# Substitutions in a minibinder against an Lcl C-terminal domain protein

The target is an Lcl C-terminal domain-containing protein from a Gammaproteobacteria bacterium, and the sequence used may represent just one domain of it.

Target sequence: MNLFRCFFIILLGSVAGANSPAVMAQSCNSKILTTSPTQRFHDNQDGSITDQQTGLQWSRCSLGQHWNDNTCQNEARALPYVIVALVAKEGWRLPSISELSSLVELRCSNPAINNKIFPATASAVYWTATRFISRDGYFWQVHFLHGEAIPEKADSVAYVRWVRDP

The binder is a 74-residue minibinder with the starting sequence: MKKLTEEEKRKKNKKIFDKKEKKFKKLIDNAKDAIDLIFLMKSLIQSAIKFIGGFSKELKEFLKKGIKKLKKLL

Backbone model:
Amino acid sequence: MNLFRCFFIILLGSVAGANSPAVMAQSCNSKILTTSPTQRFHDNQDGSITDQQTGLQWSRCSLGQHWNDNTCQNEARALPYVIVALVAKEGWRLPSISELSSLVELRCSNPAINNKIFPATASAVYWTATRFISRDGYFWQVHFLHGEAIPEKADSVAYVRWVRDP
Amino acid sequence: MKKLTEEEKRKKNKKIFDKKEKKFKKLIDNAKDAIDLIFLMKSLIQSAIKFIGGFSKELKEFLKKGIKKLKKLL
């Protein structure tokens, strides 16, 4: 039982400045088997993480954020596909649909990812490099609200999680 | 603050799943590529497990038709 969630619930009554509906914390269902347990990952201590199941190395932060002081600072940036291709980090790439889907934590929503390993992940769509071949101009994304893969037009905006080979 | 009952959770999850089911069934019906079809069917299956915990008879029949379509594309 993680007591930190109970502690945060007590503090929510003083949220100021946000006129939006109540912000919901990540929700996890213990009746579903974990698919991205913390022990699957090795912290490289440089803002990257190694997924020991696949051997792939991932940025812990989304594009637009900076790993500092064990956290992802600044806001993530959602960009059109063509802009993402132009700003690719040297040595890093967009994941394939299979690679990005492998990070989905099926038992969790908002976001559907292990947020101890990937803090500040947006509960929104993230690009993959995989084309949706059935319809021109569409690419596969993973939507991290619930973790499903969906195709979307390349001129829509989505977030980025960089990956690299060992 | 407010904790949903088990029945309210099931009703909410069913509503979420019904929207996803409709969307993915349309995409699956229109898919023209085997790899696309595999990932679309995977998304529908994962959604069913996540929100419903299983598969209705109607969903099983739809997935069987998807498998036949996949065999034709391979």

The site on the target includes strand residues Trp140 and Gly147 to Pro151, with the adjoining loop residue His146. It also takes in a loop from Arg131 to Ser134, another from Glu105 to Ser109, and the helical residues Ile97 and Ser98. The binder meets this surface with its first two helices and the loop between them.

All structures and outcomes here are model predictions, not experimental results. Each trial makes one substitution in the binder and is compared with the baseline, the best design so far.

Trial 1. The substitution F51Y adds a hydroxyl to Phe51, which lies in helix 2 and packs against the target's His146. Predicted affinity weakens, and the starting design remains the baseline. Tyr51 keeps the packing and hydrogen-bonds to His146, but the binder shifts. Its Ser47 gains a hydrogen bond to the target's Glu148, while its Lys50 loses those to Ser109 and the His146 backbone. The new bonds may not repay the disturbance.

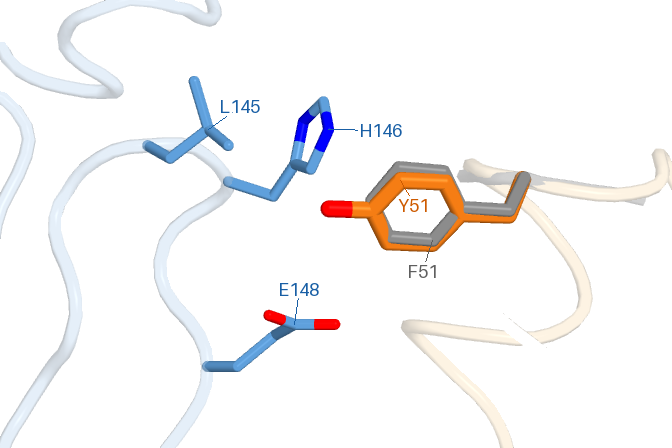
F51Y near target Leu145, His146 and Glu148, with the old binder laid onto the new pose (old side chain gray, new orange, target residues blue). Dashes in these pictures mark polar contacts in a single prediction; only those that persist from model to model count as bonds in the text.

Trial 2. L27F enlarges Leu27, a helix 1 residue resting on the target's Pro151. Modelled binding suffers greatly, and the baseline stands. The variant has no reliable placement on the target, so its contacts cannot be read. A rigid ring may be too bulky for the space that leucine fills.

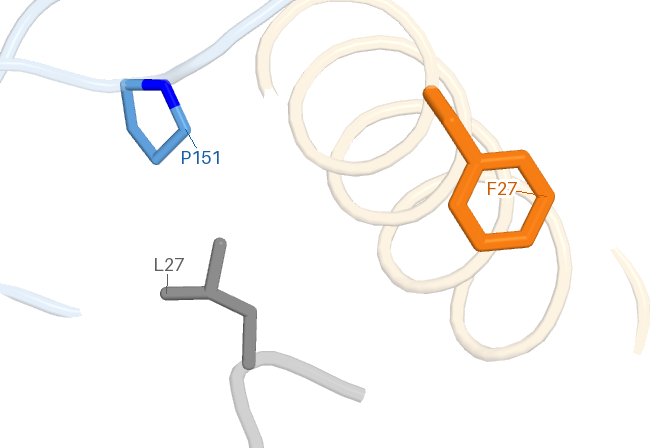
L27F beside target Pro151, with the variant laid onto the earlier pose.

Trial 3. F24Y adds a hydroxyl to Phe24 in helix 1, which packs against the target's Glu148 and Ile150. Binding is predicted to improve, and this variant becomes the baseline. Tyr24 hydrogen-bonds to the backbone of the target's Ala149, although the Ile150 contact goes, as does that between binder Leu40 and target Phe132. The gain probably comes from giving an exposed backbone group on the strand a partner.

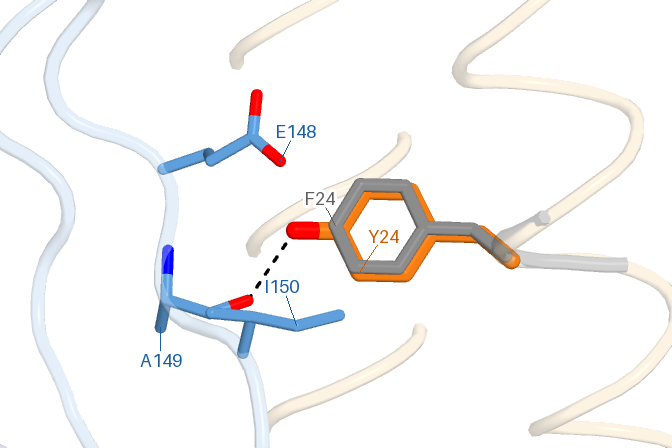
F24Y with target Glu148, Ala149 and Ile150.

Trial 4. K32Y replaces Lys32, in the loop between the helices, which lies against the target's Ser134 and makes a backbone hydrogen bond to it. The complex is expected to form far less readily, so the lysine stays. No dependable binding pose emerges. The loop may be unable to fit an aromatic ring where it had a slender, flexible chain.

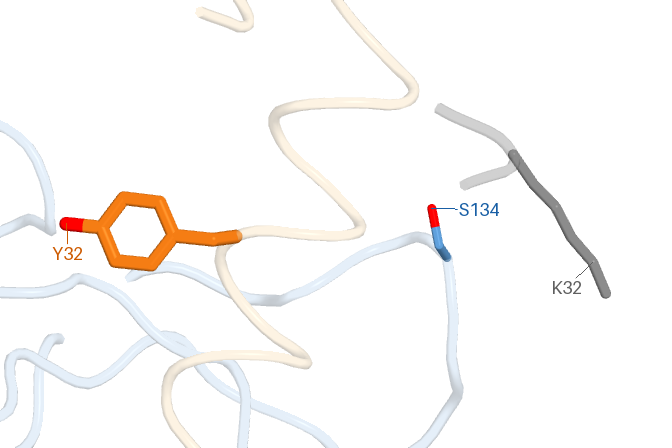
K32Y beside target Ser134, with the variant laid onto the earlier pose.

Trial 5. I16Q puts a polar amide in place of Ile16, a helix 1 residue with no consistent target contact. With it in place, computed binding falls steeply, and the baseline is kept. The model cannot place the variant with confidence. Interface contacts do not explain this, though isoleucine may help hold the binder's own helices together.

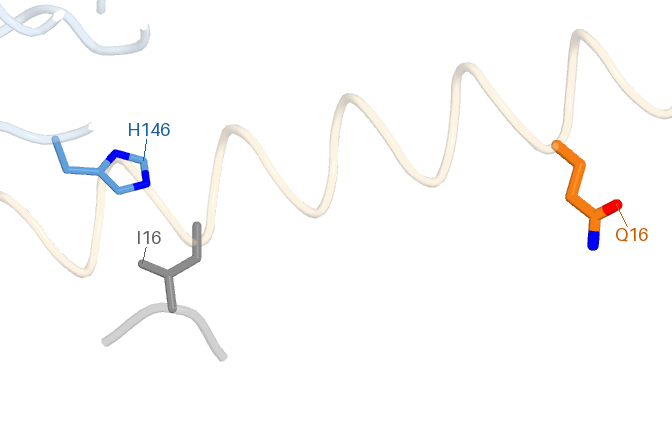
I16Q and target His146, with the variant laid onto the earlier pose.

Trial 6. S47Q lengthens Ser47 in helix 2, which has no lasting contact with the target in the baseline. Once it is introduced, the predicted interaction strengthens, and the new baseline carries both F24Y and S47Q. Gln47 packs against the target's Glu148 and hydrogen-bonds to the His146 backbone, a bond that the binder's Lys50 now gives up. The longer side chain seems to span a gap that serine leaves open.

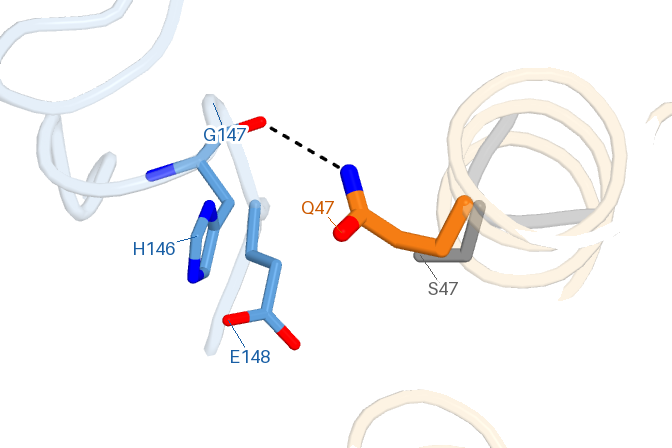
S47Q with target His146, Gly147 and Glu148.

Trial 7. K32Y is tried again on the new baseline, where Lys32 still touches the target's Ser134 and bonds to it through the backbone. Predicted affinity weakens sharply, and the substitution is dropped. Again there is no trustworthy pose. The added contacts at Gln47 apparently cannot offset the change in the loop.

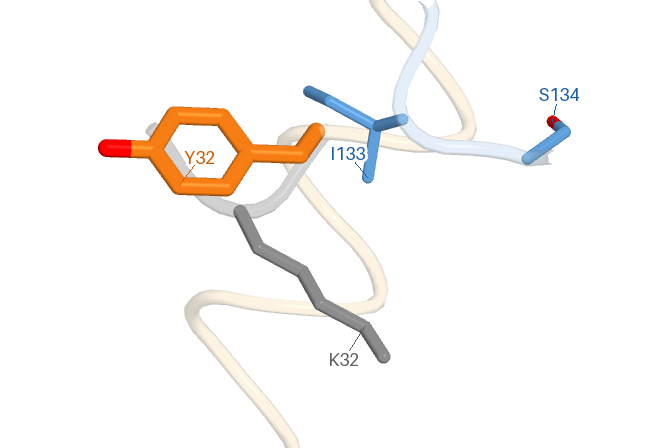
K32Y with target Ile133 and Ser134.

Trial 8. Q47L removes the amide of Gln47, which bonds to the target's His146 backbone and packs against Glu148. Modelled binding is essentially unaffected, and the baseline keeps glutamine. Leu47 loses the hydrogen bond but retains the packing. Elsewhere, binder Lys23, Phe39 and Ser43 gain contacts with target Ile150, Ser98 and Glu148, respectively, while binder Lys20 leaves His146. Filling the space beside Glu148 may thus matter more than the hydrogen bond, or the new contacts may compensate for its loss.

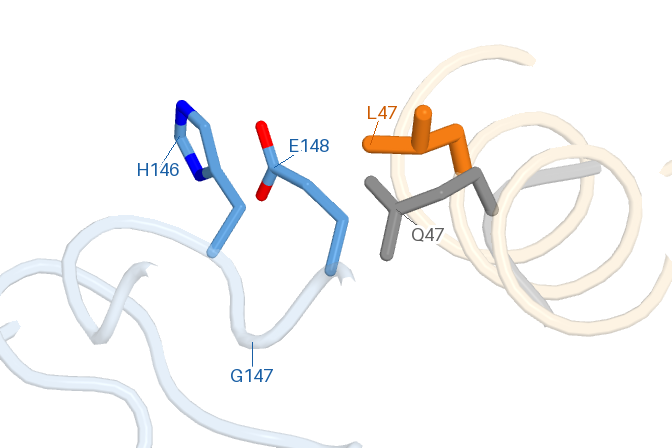
Q47L with target His146, Gly147 and Glu148.

Trial 9. K32H places an imidazole ring at the loop position where Lys32 meets the target's Ser134. Predicted binding is greatly reduced, leaving the baseline as it is. His32 preserves the backbone hydrogen bond but no longer packs against Ser134. Farther away, the binder's Tyr24 loses its bond to Ala149 and its Lys20 loses contact with His146. The backbone bond alone is evidently not enough, and lysine's shape or charge may help seat the whole binder.

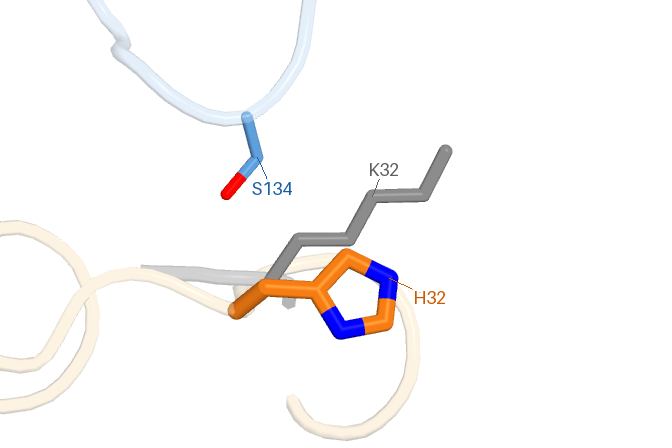
K32H beside target Ser134.

Trial 10. D33A trims Asp33, a loop residue that packs against the target's Ile133 and makes a backbone hydrogen bond to Ser134. The complex is predicted to form much less readily, and aspartate is retained. The variant finds no convincing pose. Alanine has the same backbone groups, so the missing carboxylate is the likely cause. Aspartate often caps the start of a helix and may organize this loop in that way.

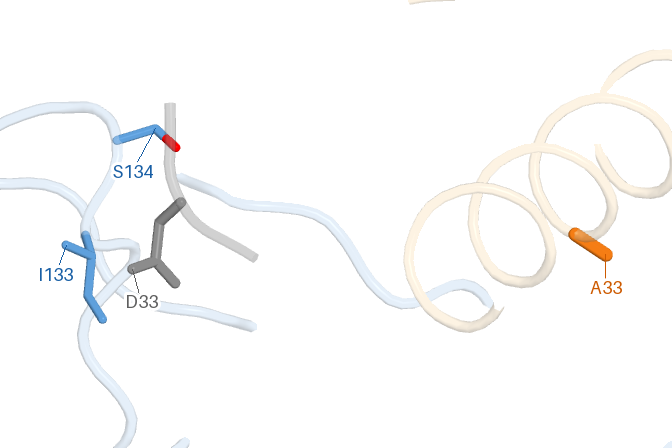
D33A near target Ile133 and Ser134, with the variant laid onto the earlier pose.

Trial 11. F51M exchanges the ring of Phe51, which lies against the target's His146, for a flexible thioether chain. Computed binding falls, and the baseline does not change. Met51 still touches His146, and binder Leu40 regains contact with target Phe132, so the contacts alone do not account for the decline. Taken with F51Y, the result suggests that His146 is best matched by a flat, wholly nonpolar ring.

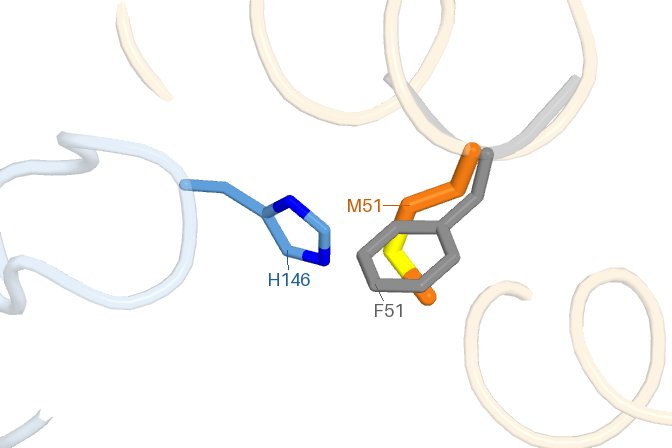
F51M beside target His146, with the old binder laid onto the new pose.

Trial 12. Y24W enlarges Tyr24, which in the current baseline packs against the target's Glu148 and bonds to the Ala149 backbone. The modelled interaction weakens, so tyrosine stays. Trp24 packs against Glu148 and Ile150, and the binder's Lys23 also reaches Ile150, but the hydrogen bond is gone. Phenylalanine and tryptophan both lack this bond and both fare worse than tyrosine, which points to the hydroxyl as the useful feature.

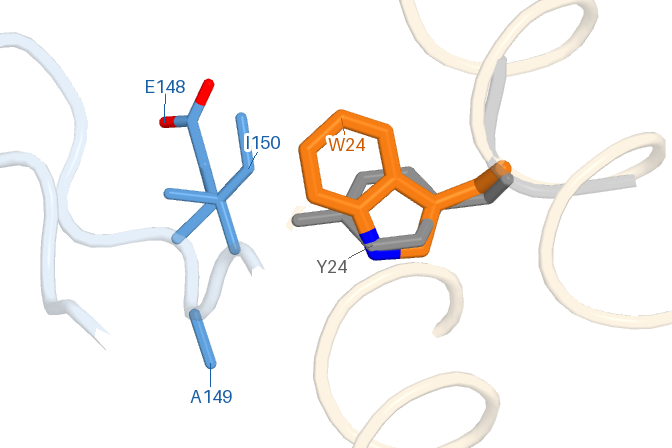
Y24W with target Glu148, Ala149 and Ile150.

Trial 13. K32I substitutes a branched hydrocarbon for Lys32, the loop residue against the target's Ser134. Predicted affinity drops severely, and the baseline holds. The model settles on no credible pose. Since tyrosine, histidine and isoleucine all do badly, ring bulk cannot be the whole explanation. The position may need lysine's flexibility, its positive charge or its tolerance of unusual backbone angles.

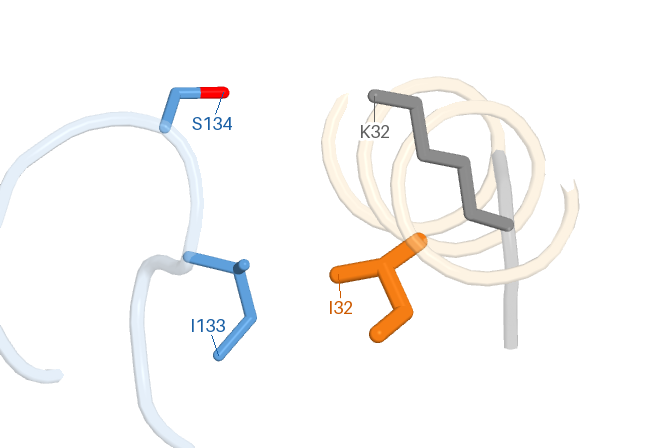
K32I with target Ile133 and Ser134.

Trial 14. D36N turns the carboxylate of Asp36, in helix 2, into an amide. Asp36 packs against the target's Phe132, Ile133 and Trp140, and it hydrogen-bonds to the backbone of Ile133 and Ser134 and the side chains of Ser134 and Trp140. Computed binding suffers heavily, and the substitution is set aside. The variant's position on the target is uncertain. Asparagine is nearly the same size but loses the charge and swaps an acceptor for a donor, probably a poor match for a cluster of NH and OH groups.

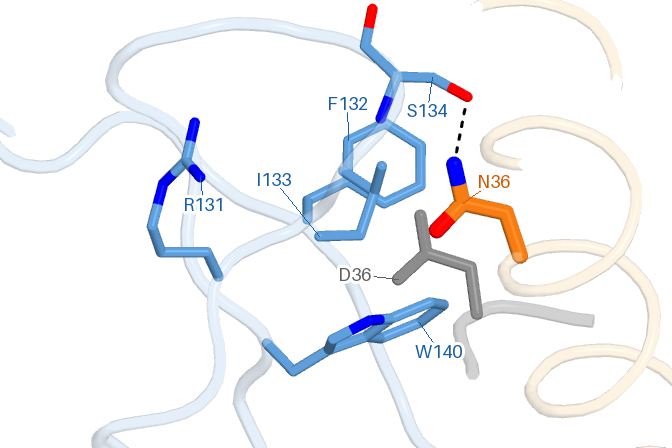
D36N with target Arg131, Phe132, Ile133, Ser134 and Trp140.

Trial 15. L40E introduces a negative charge at Leu40, a helix 2 residue packed against the target's Trp140. Predicted binding is much reduced, and leucine is kept. No well-defined complex results. Burying a carboxylate in this nonpolar patch, only a helical turn from the binder's Asp36, is likely to be costly.

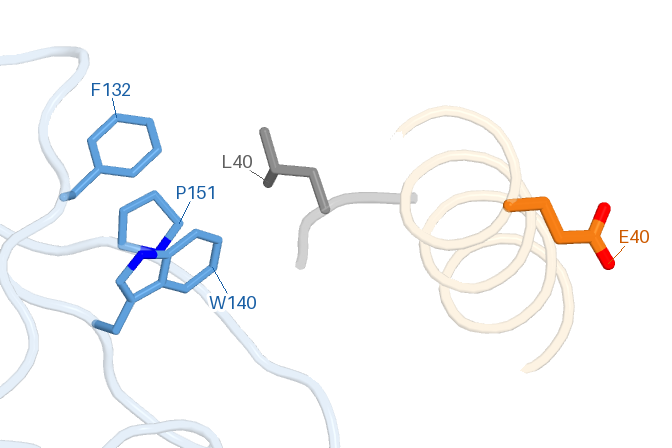
L40E near target Phe132, Trp140 and Pro151, with the variant laid onto the earlier pose.

Trial 16. D36E keeps the charge but adds a methylene to Asp36, whose hydrogen bonds reach the target's Ile133, Ser134 and Trp140. The complex is expected to form less readily, though the loss is smaller than with D36N, and the baseline stands. Glu36 keeps the packing and the bonds to Ile133 and Ser134 but loses the bond to Trp140. The binder's Asp33 loses its target contacts and its Lys32 stops packing against Ser134. New contacts from binder Phe39 and Gln46 to target Ser98 and Leu106 do not make up the difference. The extra length probably pushes the two loops apart.

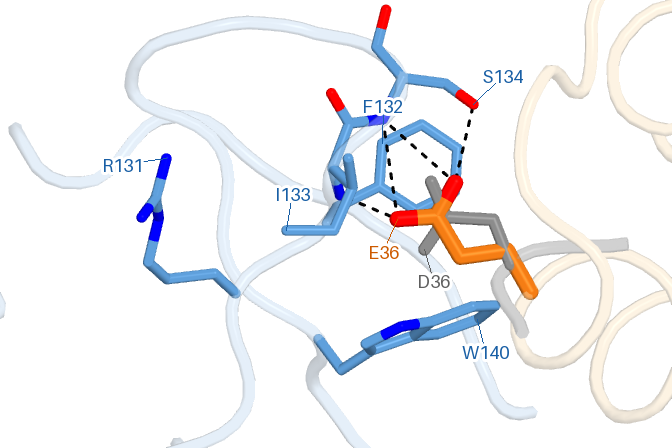
D36E with target Arg131, Phe132, Ile133, Ser134 and Trp140.

Trial 17. K50R changes the basic group of Lys50 in helix 2, which bonds to the target's Ser109 and the backbone of Leu106 and Cys108, and packs against Leu106 and His146. Computed binding stays about level, and the baseline keeps lysine. Arg50 retains these contacts and adds a bond to the His146 backbone, while binder Lys20 also gains a bond to His146. Either long, positive donor seems to satisfy these oxygen atoms, and the additional bonds bring no clear benefit.

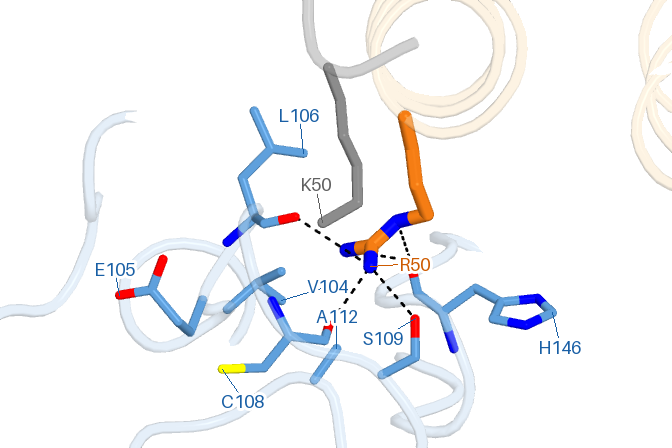
K50R with target Val104, Glu105, Leu106, Cys108, Ser109, Ala112 and His146.

Trial 18. D36V replaces Asp36, the hub of the hydrogen bonds to the target's Ile133, Ser134 and Trp140, with a nonpolar residue. The predicted interaction weakens drastically, and the baseline is unchanged. The variant cannot be positioned reliably. Valine's side chain makes no hydrogen bonds and would presumably leave the target's donors without a partner. Together, the variants at this position suggest that both charge and length matter.

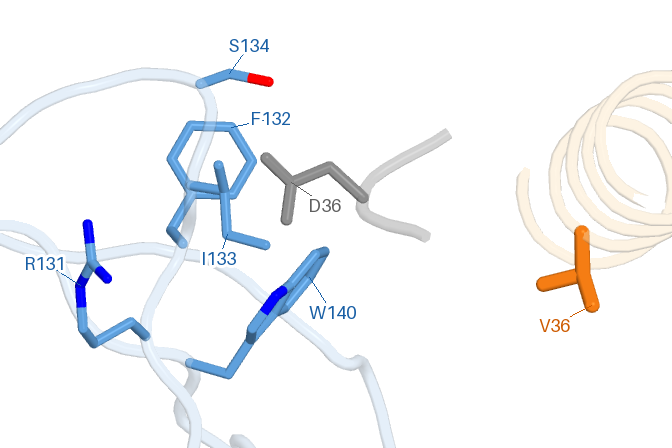
D36V near target Arg131, Phe132, Ile133, Ser134 and Trp140, with the variant laid onto the earlier pose.

The best design overall comes from trial 6 and carries F24Y and S47Q. It is predicted to bind far better than the starting design, and its interface is modelled with confidence.

Final sequence: MKKLTEEEKRKKNKKIFDKKEKKYKKLIDNAKDAIDLIFLMKSLIQQAIKFIGGFSKELKEFLKKGIKKLKKLL

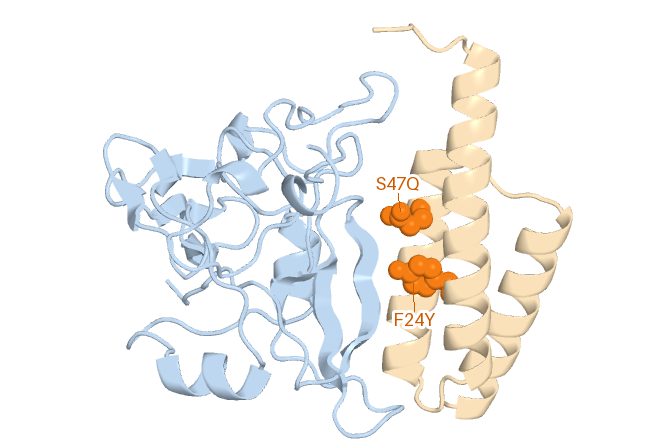
The final complex, with the target pale blue, the binder pale orange and the side chains that differ from the start as orange spheres.

At the target's Phe132 to Ser134 loop and Trp140, the predictions favor a short carboxylate, the binder's Asp36, supported by Lys32 and Asp33. Along the target's His146 to Ala149 stretch, they favor Tyr24, whose hydroxyl reaches the backbone, and a residue longer than serine at binder position 47, either glutamine or leucine. The target's Leu106 to Ser109 loop accepts lysine or arginine at position 50. The preferred nonpolar partners are the binder's Leu27 against Pro151, Leu40 against Trp140 and Phe51 against His146. The binder's Phe39 also packs against Ile97 and Trp140, and its Lys20 and Lys23 form salt bridges with Glu148, though these positions are untested.

The predictions disfavor larger rings at binder positions 24 and 27, a negative charge at 40, tyrosine or methionine at 51, and every replacement tried at 32, 33 and 36. They also favor keeping Ile16, even though it makes no consistent contact with the target.